Interviewer: A loop leucine, surrounded by binder side chains, marks this site on a DNA-binding protein from Pseudomonadota.

The target is: MNEKALFAERLKTAMLAAGYEPRPSVLEREFNLRYLGRPLTFQAVRRWLRGDSLPEQDKLQVLADWLGVEPQVLRFGEQAVQKIQENRGRWETALKGEEREVLQAYLSLPVEQRKVVREVILTFAKACSKPPGEETPG

The starting nanobody is: EVQLVESGGGLVQAGGSLRLSCVASGIPVRLHKMAWYRQPPGNERDWVATIINDRTAYADSVKGRFTVSRDNAKNTLYLQMNSLEPEDTATYYCWDEFDRIWGQGTLVTVSS

Modelled complex:
Amino acid sequence: MNEKALFAERLKTAMLAAGYEPRPSVLEREFNLRYLGRPLTFQAVRRWLRGDSLPEQDKLQVLADWLGVEPQVLRFGEQAVQKIQENRGRWETALKGEEREVLQAYLSLPVEQRKVVREVILTFAKACSKPPGEETPG
Amino acid sequence: EVQLVESGGGLVQAGGSLRLSCVASGIPVRLHKMAWYRQPPGNERDWVATIINDRTAYADSVKGRFTVSRDNAKNTLYLQMNSLEPEDTATYYCWDEFDRIWGQGTLVTVSS
Repeated sequence: MNEKALFAERLKTAMLAAGYEPRPSVLEREFNLRYLGRPLTFQAVRRWLRGDSLPEQDKLQVLADWLGVEPQVLRFGEQAVQKIQENRGRWETALKGEEREVLQAYLSLPVEQRKVVREVILTFAKACSKPPGEETPG
Repeated sequence: EVQLVESGGGLVQAGGSLRLSCVASGIPVRLHKMAWYRQPPGNERDWVATIINDRTAYADSVKGRFTVSRDNAKNTLYLQMNSLEPEDTATYYCWDEFDRIWGQGTLVTVSS
């Protein structure tokens, strides 16, 4: 079974697990509700379900966010998930208690609140990211 | 009942600016995926811009010239159109993706 066919099966499985019938009309509606770019046609999403094409990266991310799975799971399968989870375990083990607690709290936030917190963090990080010897606390 | 009403269309010289409004009733604009489309004379409707929450996206032909925004207090979607060219001549439509409802359209004519 080729990569396109495997992706189609994972997509159908993810849709079912999220409570959606794995039909092109359902996929078209739910995808286009969440996608910022030019809406996809029925035929474009049908090809994903048939195993006739793979989504581009921006579209894969929309599917992943909608269905509550990792993009790499949809693209490459459970082995990618297991490897990602092993890497997260090493990442979490390397973090101090306070840092891990902050990360976990951040990840538990609704999307809207996460967006705000992310912007604040990145703004401070940018302001404090100066060449050595020219730090401006802010 | 859900309704979308566009306004602000008209005749404008090339290089000029125009702001379109789409007043929504029966839906909260801030909660829905909203979009602008346009239909040039003799052509099909074509996507122009989308807004979901605070994120926006634009067709390549209008990037840098058009800005979509909303005013949640007035339940109104806007399209600010700058540096207009004759090719922007079209009937502009507001679209609610969630309810799948179009407005009536407002005509924009850009003369040279």

How do they meet?

Designer: Every structure and binding outcome here is predicted from a modelled interface, not measured. Numbering runs sequentially along each chain, without an antibody scheme. That leucine is target L36, and the binder's CDR2 residues T50, I52, R55 and A57 gather around it. Binder K33 in CDR1 and E97 and F98 in CDR3 meet the helix carrying target L33. In the framework, W47 lies against target G37, R38 and P39, and D46 forms a salt bridge with R38.

Interviewer: Taking that design as the template, characterise the binding outcome of T50R/F98Q.

Designer: Impaired binding is predicted. Binder T50 touches target L36 and hydrogen-bonds to its backbone, while binder F98 rests on target L33 and bonds through its own backbone to target R29. The mutant has no reliable pose. Arginine may crowd the loop, but either replacement could be responsible.

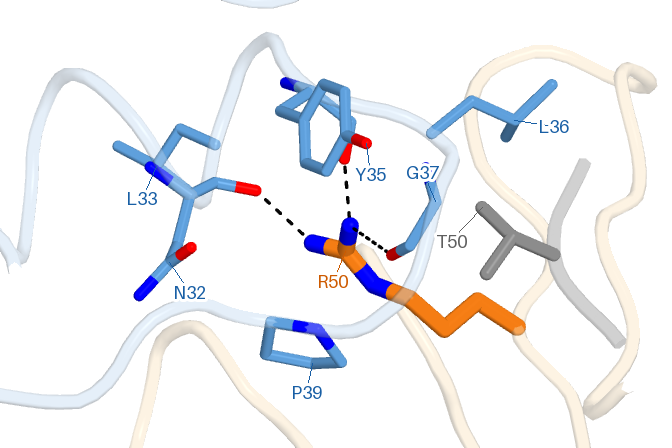
T50R is shown near target Y35, L36 and G37, with the old side chain gray, the new one orange and target residues blue. In every panel, a dashed line is a polar contact in that particular model; the description keeps to bonds found in a majority of the models.

Interviewer: Tell me if D99N compromises binding.

Designer: No, predicted binding is intact, at about the same level. This CDR3 position makes no lasting target contact with or without its charge. The template keeps D99.

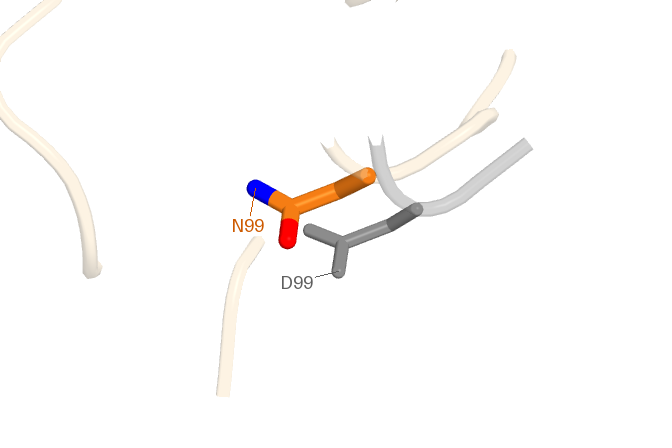
D99N is shown with no target residue close enough to draw.

Interviewer: How would binding shift if the binder took on K33R?

Designer: It is predicted to weaken. The lysine touches target L33 and hydrogen-bonds to the backbone of target N32 and Y35. Arginine keeps the charge but yields no dependable pose, perhaps because its broad tip fits poorly among those backbone oxygens.

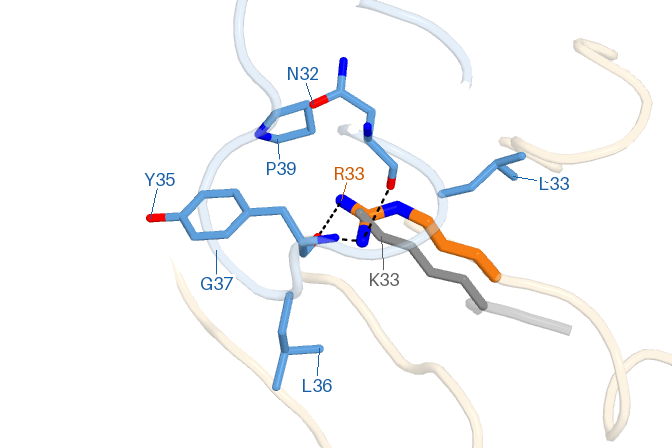
K33R is shown beside target N32, L33 and Y35.

Interviewer: Characterise the outcome of R55W.

Designer: Weaker binding is expected. Binder R55 lies against target L36, and with tryptophan the binder cannot be placed with confidence. A rigid double ring may suit this spot less than a flexible chain does.

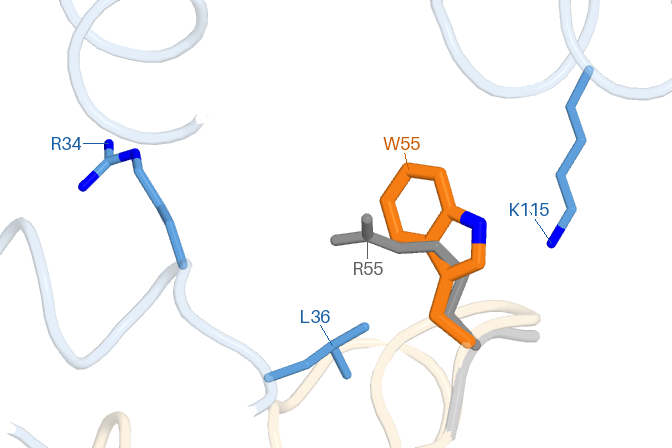
R55W is laid onto the template's pose, with target R34, L36 and K115.

Interviewer: Does R100Y compromise binding?

Designer: Yes, in the prediction. R100 in CDR3 sits near target R29, so removing a like charge might seem helpful. Yet the mutant has no settled pose, and the contacts don't explain the loss.

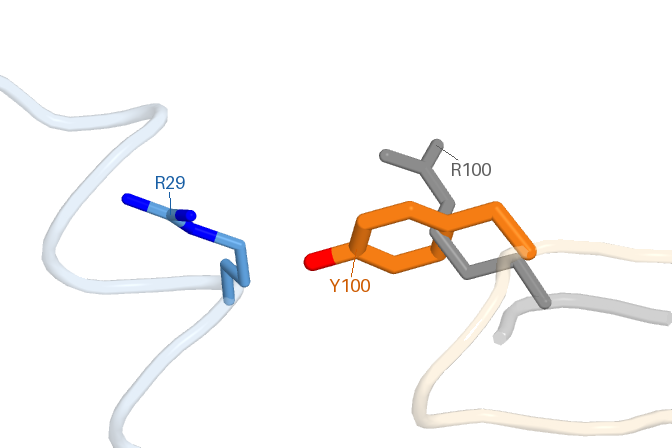
R100Y is shown near target R29.

Interviewer: How would binding shift with F98M?

Designer: It is not expected to shift. Methionine, also hydrophobic, keeps the contact with target L33. The backbone bond to target R29 disappears, as does binder T50's bond to target L36, with no evident net cost. The template keeps F98.

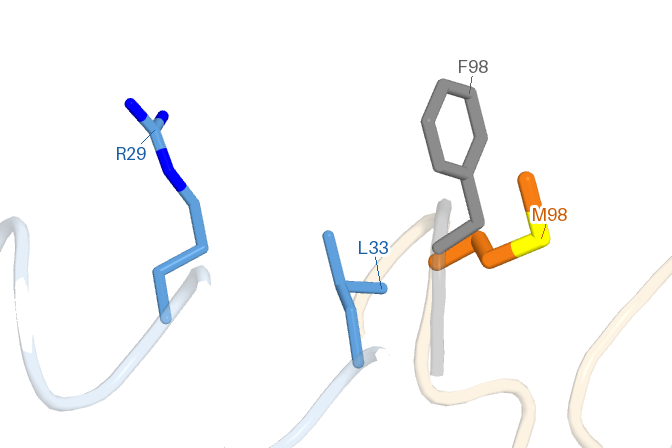
F98M is shown with target R29 and L33.

Interviewer: What is the binding outcome of E97L?

Designer: Predicted binding is impaired. Binder E97 lies against target N32 and L33, whereas leucine leaves the pose uncertain. Glutamate's reach and polar tip may both matter here.

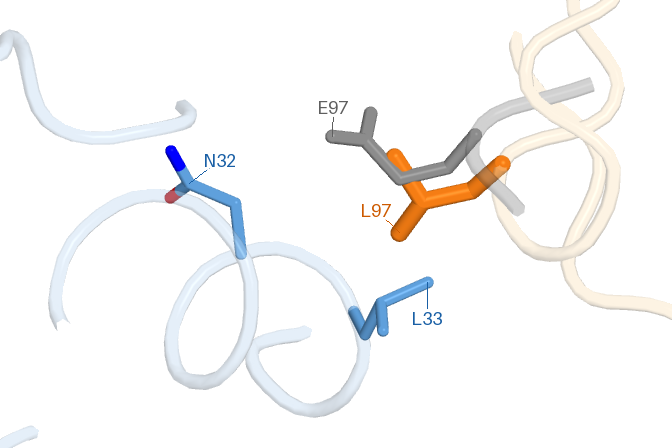
E97L is shown beside target N32 and L33.

Interviewer: Tell me if R55K/R100G compromises binding.

Designer: Yes, modelled binding suffers. The pair shortens the side chain beside target L36 and removes the one near target R29, and no trustworthy pose emerges. Glycine could loosen CDR3, but this mutant cannot separate the two effects.

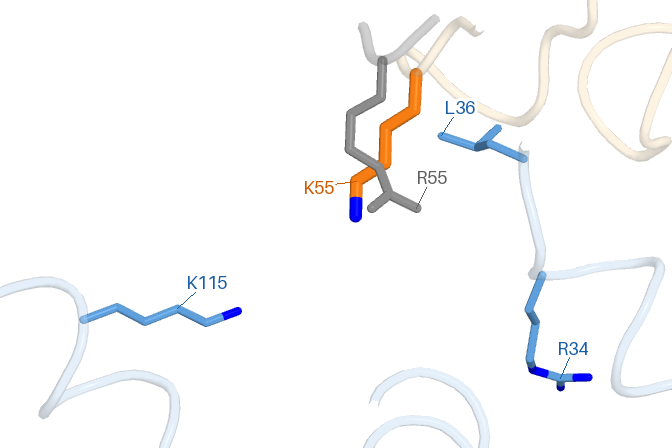
R55K is shown with target R34, L36 and K115.

Interviewer: How would binding respond to I52Q/R100G?

Designer: It is expected to weaken. Binder I52 offers target L36 a hydrophobic surface, which glutamine would make more polar. However, the arginine near target R29 goes too, and the pose is unresolved, so the cause stays open.

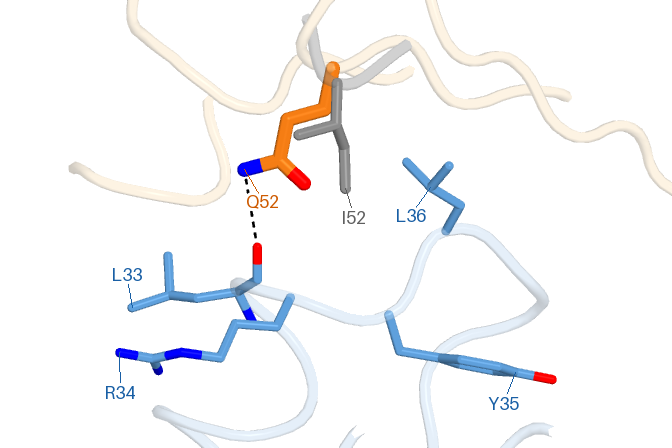
I52Q is shown with target L33, R34, Y35 and L36.

Interviewer: Characterise the outcome of E97D/R100Y.

Designer: Computed binding is impaired, with no secure pose. Aspartate keeps the charge but has less reach toward target N32 and L33. Since R100Y, near target R29, is unfavorable alone, the aspartate's share is unknown.

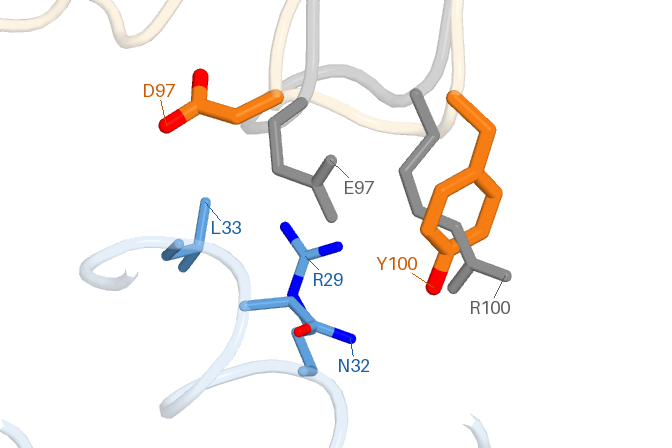
E97D/R100Y is laid onto the template's pose, with target R29, N32 and L33.

Interviewer: Does K33N compromise binding?

Designer: No, predicted binding holds about level, though the pose moves. Asparagine still touches target L33 and bonds to its backbone in place of those of N32 and Y35. Binder T50 leaves target L36 and bonds to the G37 backbone, binder Y37 meets target P39, and binder R100 gains a salt bridge with target E28. Gains seem to offset losses, and the template keeps K33.

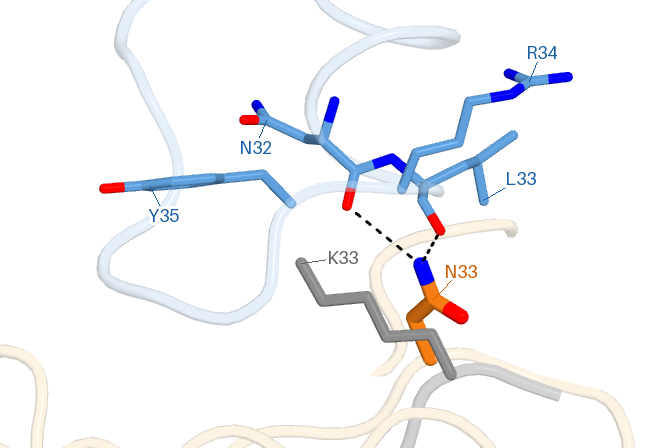
K33N is shown with target N32, L33, R34 and Y35.

Interviewer: How would binding shift with N53M/E97Y?

Designer: The prediction is that it weakens. N53 in CDR2 has no persistent target contact, while binder E97 touches target N32 and L33. That makes the bulky tyrosine the likelier cause, though it is not isolated and the mutant's placement is uncertain.

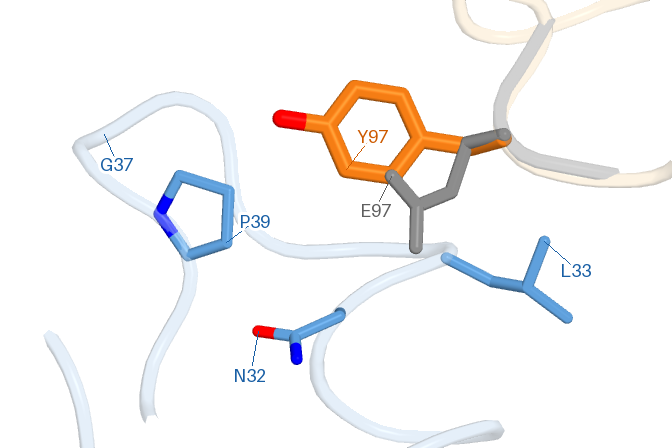
E97Y is laid onto the template's pose, with target N32, L33, G37 and P39.

Interviewer: Describe the outcome of T50Y/F98Y.

Designer: Poorer binding is predicted. A large ring replaces the small threonine bonded to target L36, and the ring on target L33 gains a hydroxyl. Crowding at the loop is plausible, but there is no firm pose to confirm it.

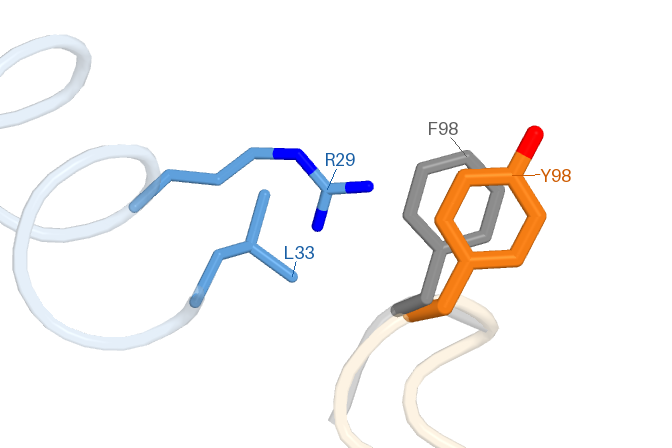
F98Y is laid onto the template's pose, with target R29 and L33.

Interviewer: Tell me if R55G compromises binding.

Designer: Yes, it is predicted to. Glycine removes the side chain resting on target L36, and the binder finds no clear placement. Lost packing or a floppier CDR2 could account for that.

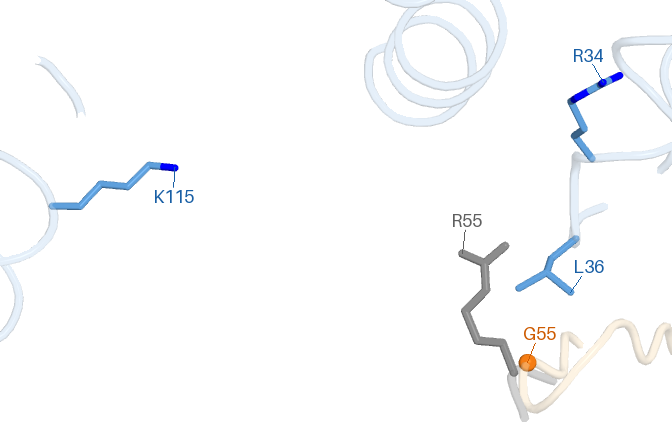
R55G is shown with target R34, L36 and K115.

Interviewer: How would binding shift if the binder took on F98N?

Designer: It is predicted to strengthen. Asparagine still touches target L33, though the backbone bond to target R29 is gone. An aromatic ring appears unnecessary here, but the contacts don't explain the gain. F98N joins the template.

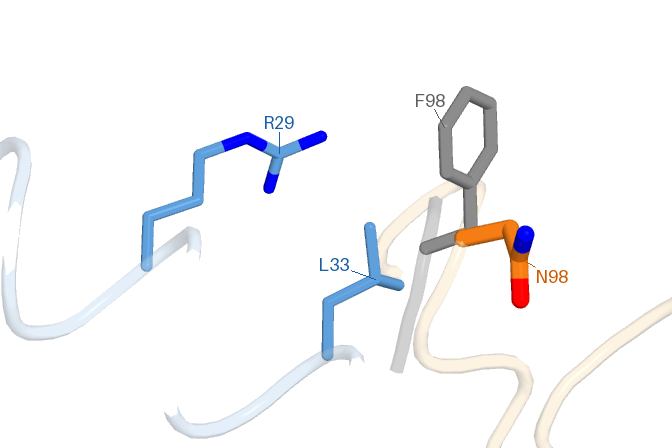
F98N is shown with target R29 and L33.

Interviewer: Characterise the outcome of R55G/R100G on that template.

Designer: Modelled binding is impaired. Binder G55 only grazes target L36, where arginine made close contact. Binder R100 leans on target R29 in this template despite their like charges, and G100 has no stable contact. Lost packing at either position may be the cost, so neither replacement is kept.

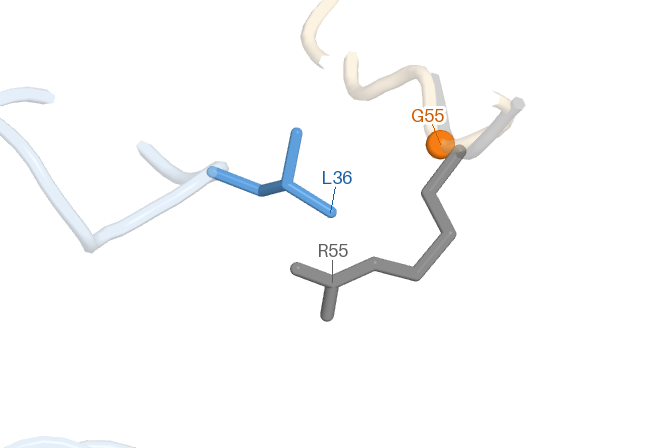
R55G is shown beside target L36.

Interviewer: Does I52L/R55K compromise binding?

Designer: It doesn't; it strengthens predicted binding. Both positions touch target L36 before and after, so the new shapes may simply fit it better, though neither earns the credit alone. The result also hints that R100G is the burden in R55K/R100G. Both replacements join F98N in the template.

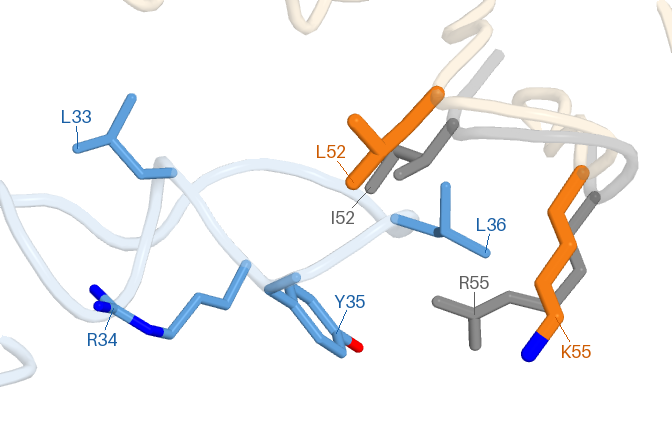
I52L/R55K is shown with target L33, R34, Y35 and L36.

Interviewer: How would binding shift with T50N?

Designer: It is expected to strengthen. Asparagine stays against target L36, while the hydrogen bond moves from that residue's backbone to the backbone of target G37. A slightly longer polar side chain may reach the loop more comfortably. The template takes T50N.

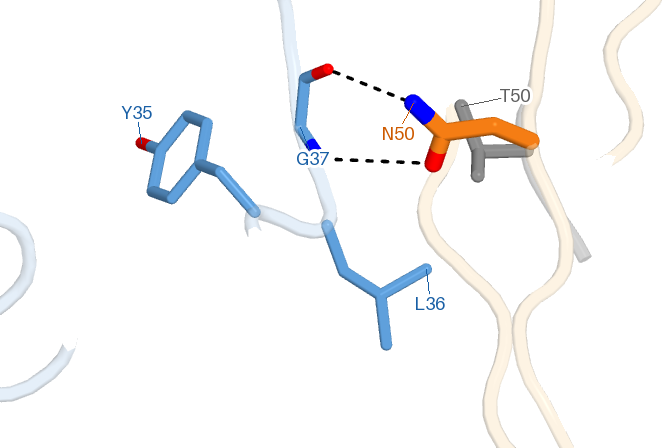
T50N is shown with target Y35, L36 and G37.

Interviewer: Which design comes out best overall?

Designer: The one carrying T50N/I52L/R55K/F98N, which has a confidently modelled interface and is predicted to bind far better than the start.

Its sequence is: EVQLVESGGGLVQAGGSLRLSCVASGIPVRLHKMAWYRQPPGNERDWVANILNDKTAYADSVKGRFTVSRDNAKNTLYLQMNSLEPEDTATYYCWDENDRIWGQGTLVTVSS

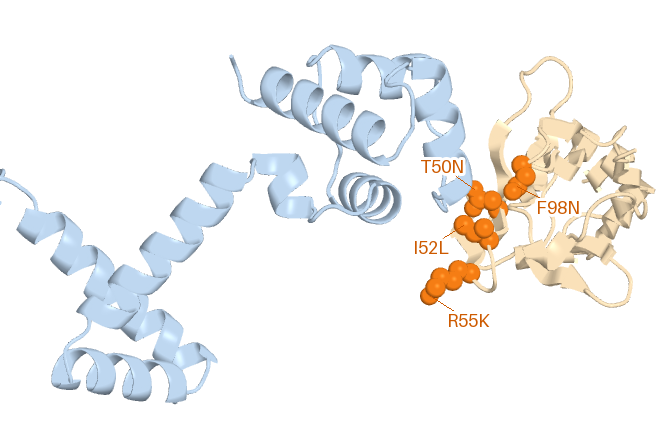
The whole final complex is shown with the target pale blue, the binder pale orange and the side chains of T50N/I52L/R55K/F98N as orange spheres.

Interviewer: What does this target want from a binder?

Designer: The predictions favor surrounding target L36 with aliphatic surfaces, supplied by binder L52, A57 and the long chain of K55. They also favor hydrogen bonds to the target's backbone, from a compact amide at binder 50 to G37, and from lysine at binder 33 to N32 and Y35. Asparagine at 33 does about as well in a shifted pose.

Against target L33, they favor glutamate at binder 97 and asparagine at 98. The framework's acidic D46 pairs with target R38, and its aromatic W47 covers target G37 through P39, though no mutant tests either.

They disfavor arginine at binder 33, tryptophan or glycine at 55, leucine at 97 and tyrosine at 100. Bulky residues at 50 and glycine at 100 also look unfavorable, but that evidence comes only from paired replacements.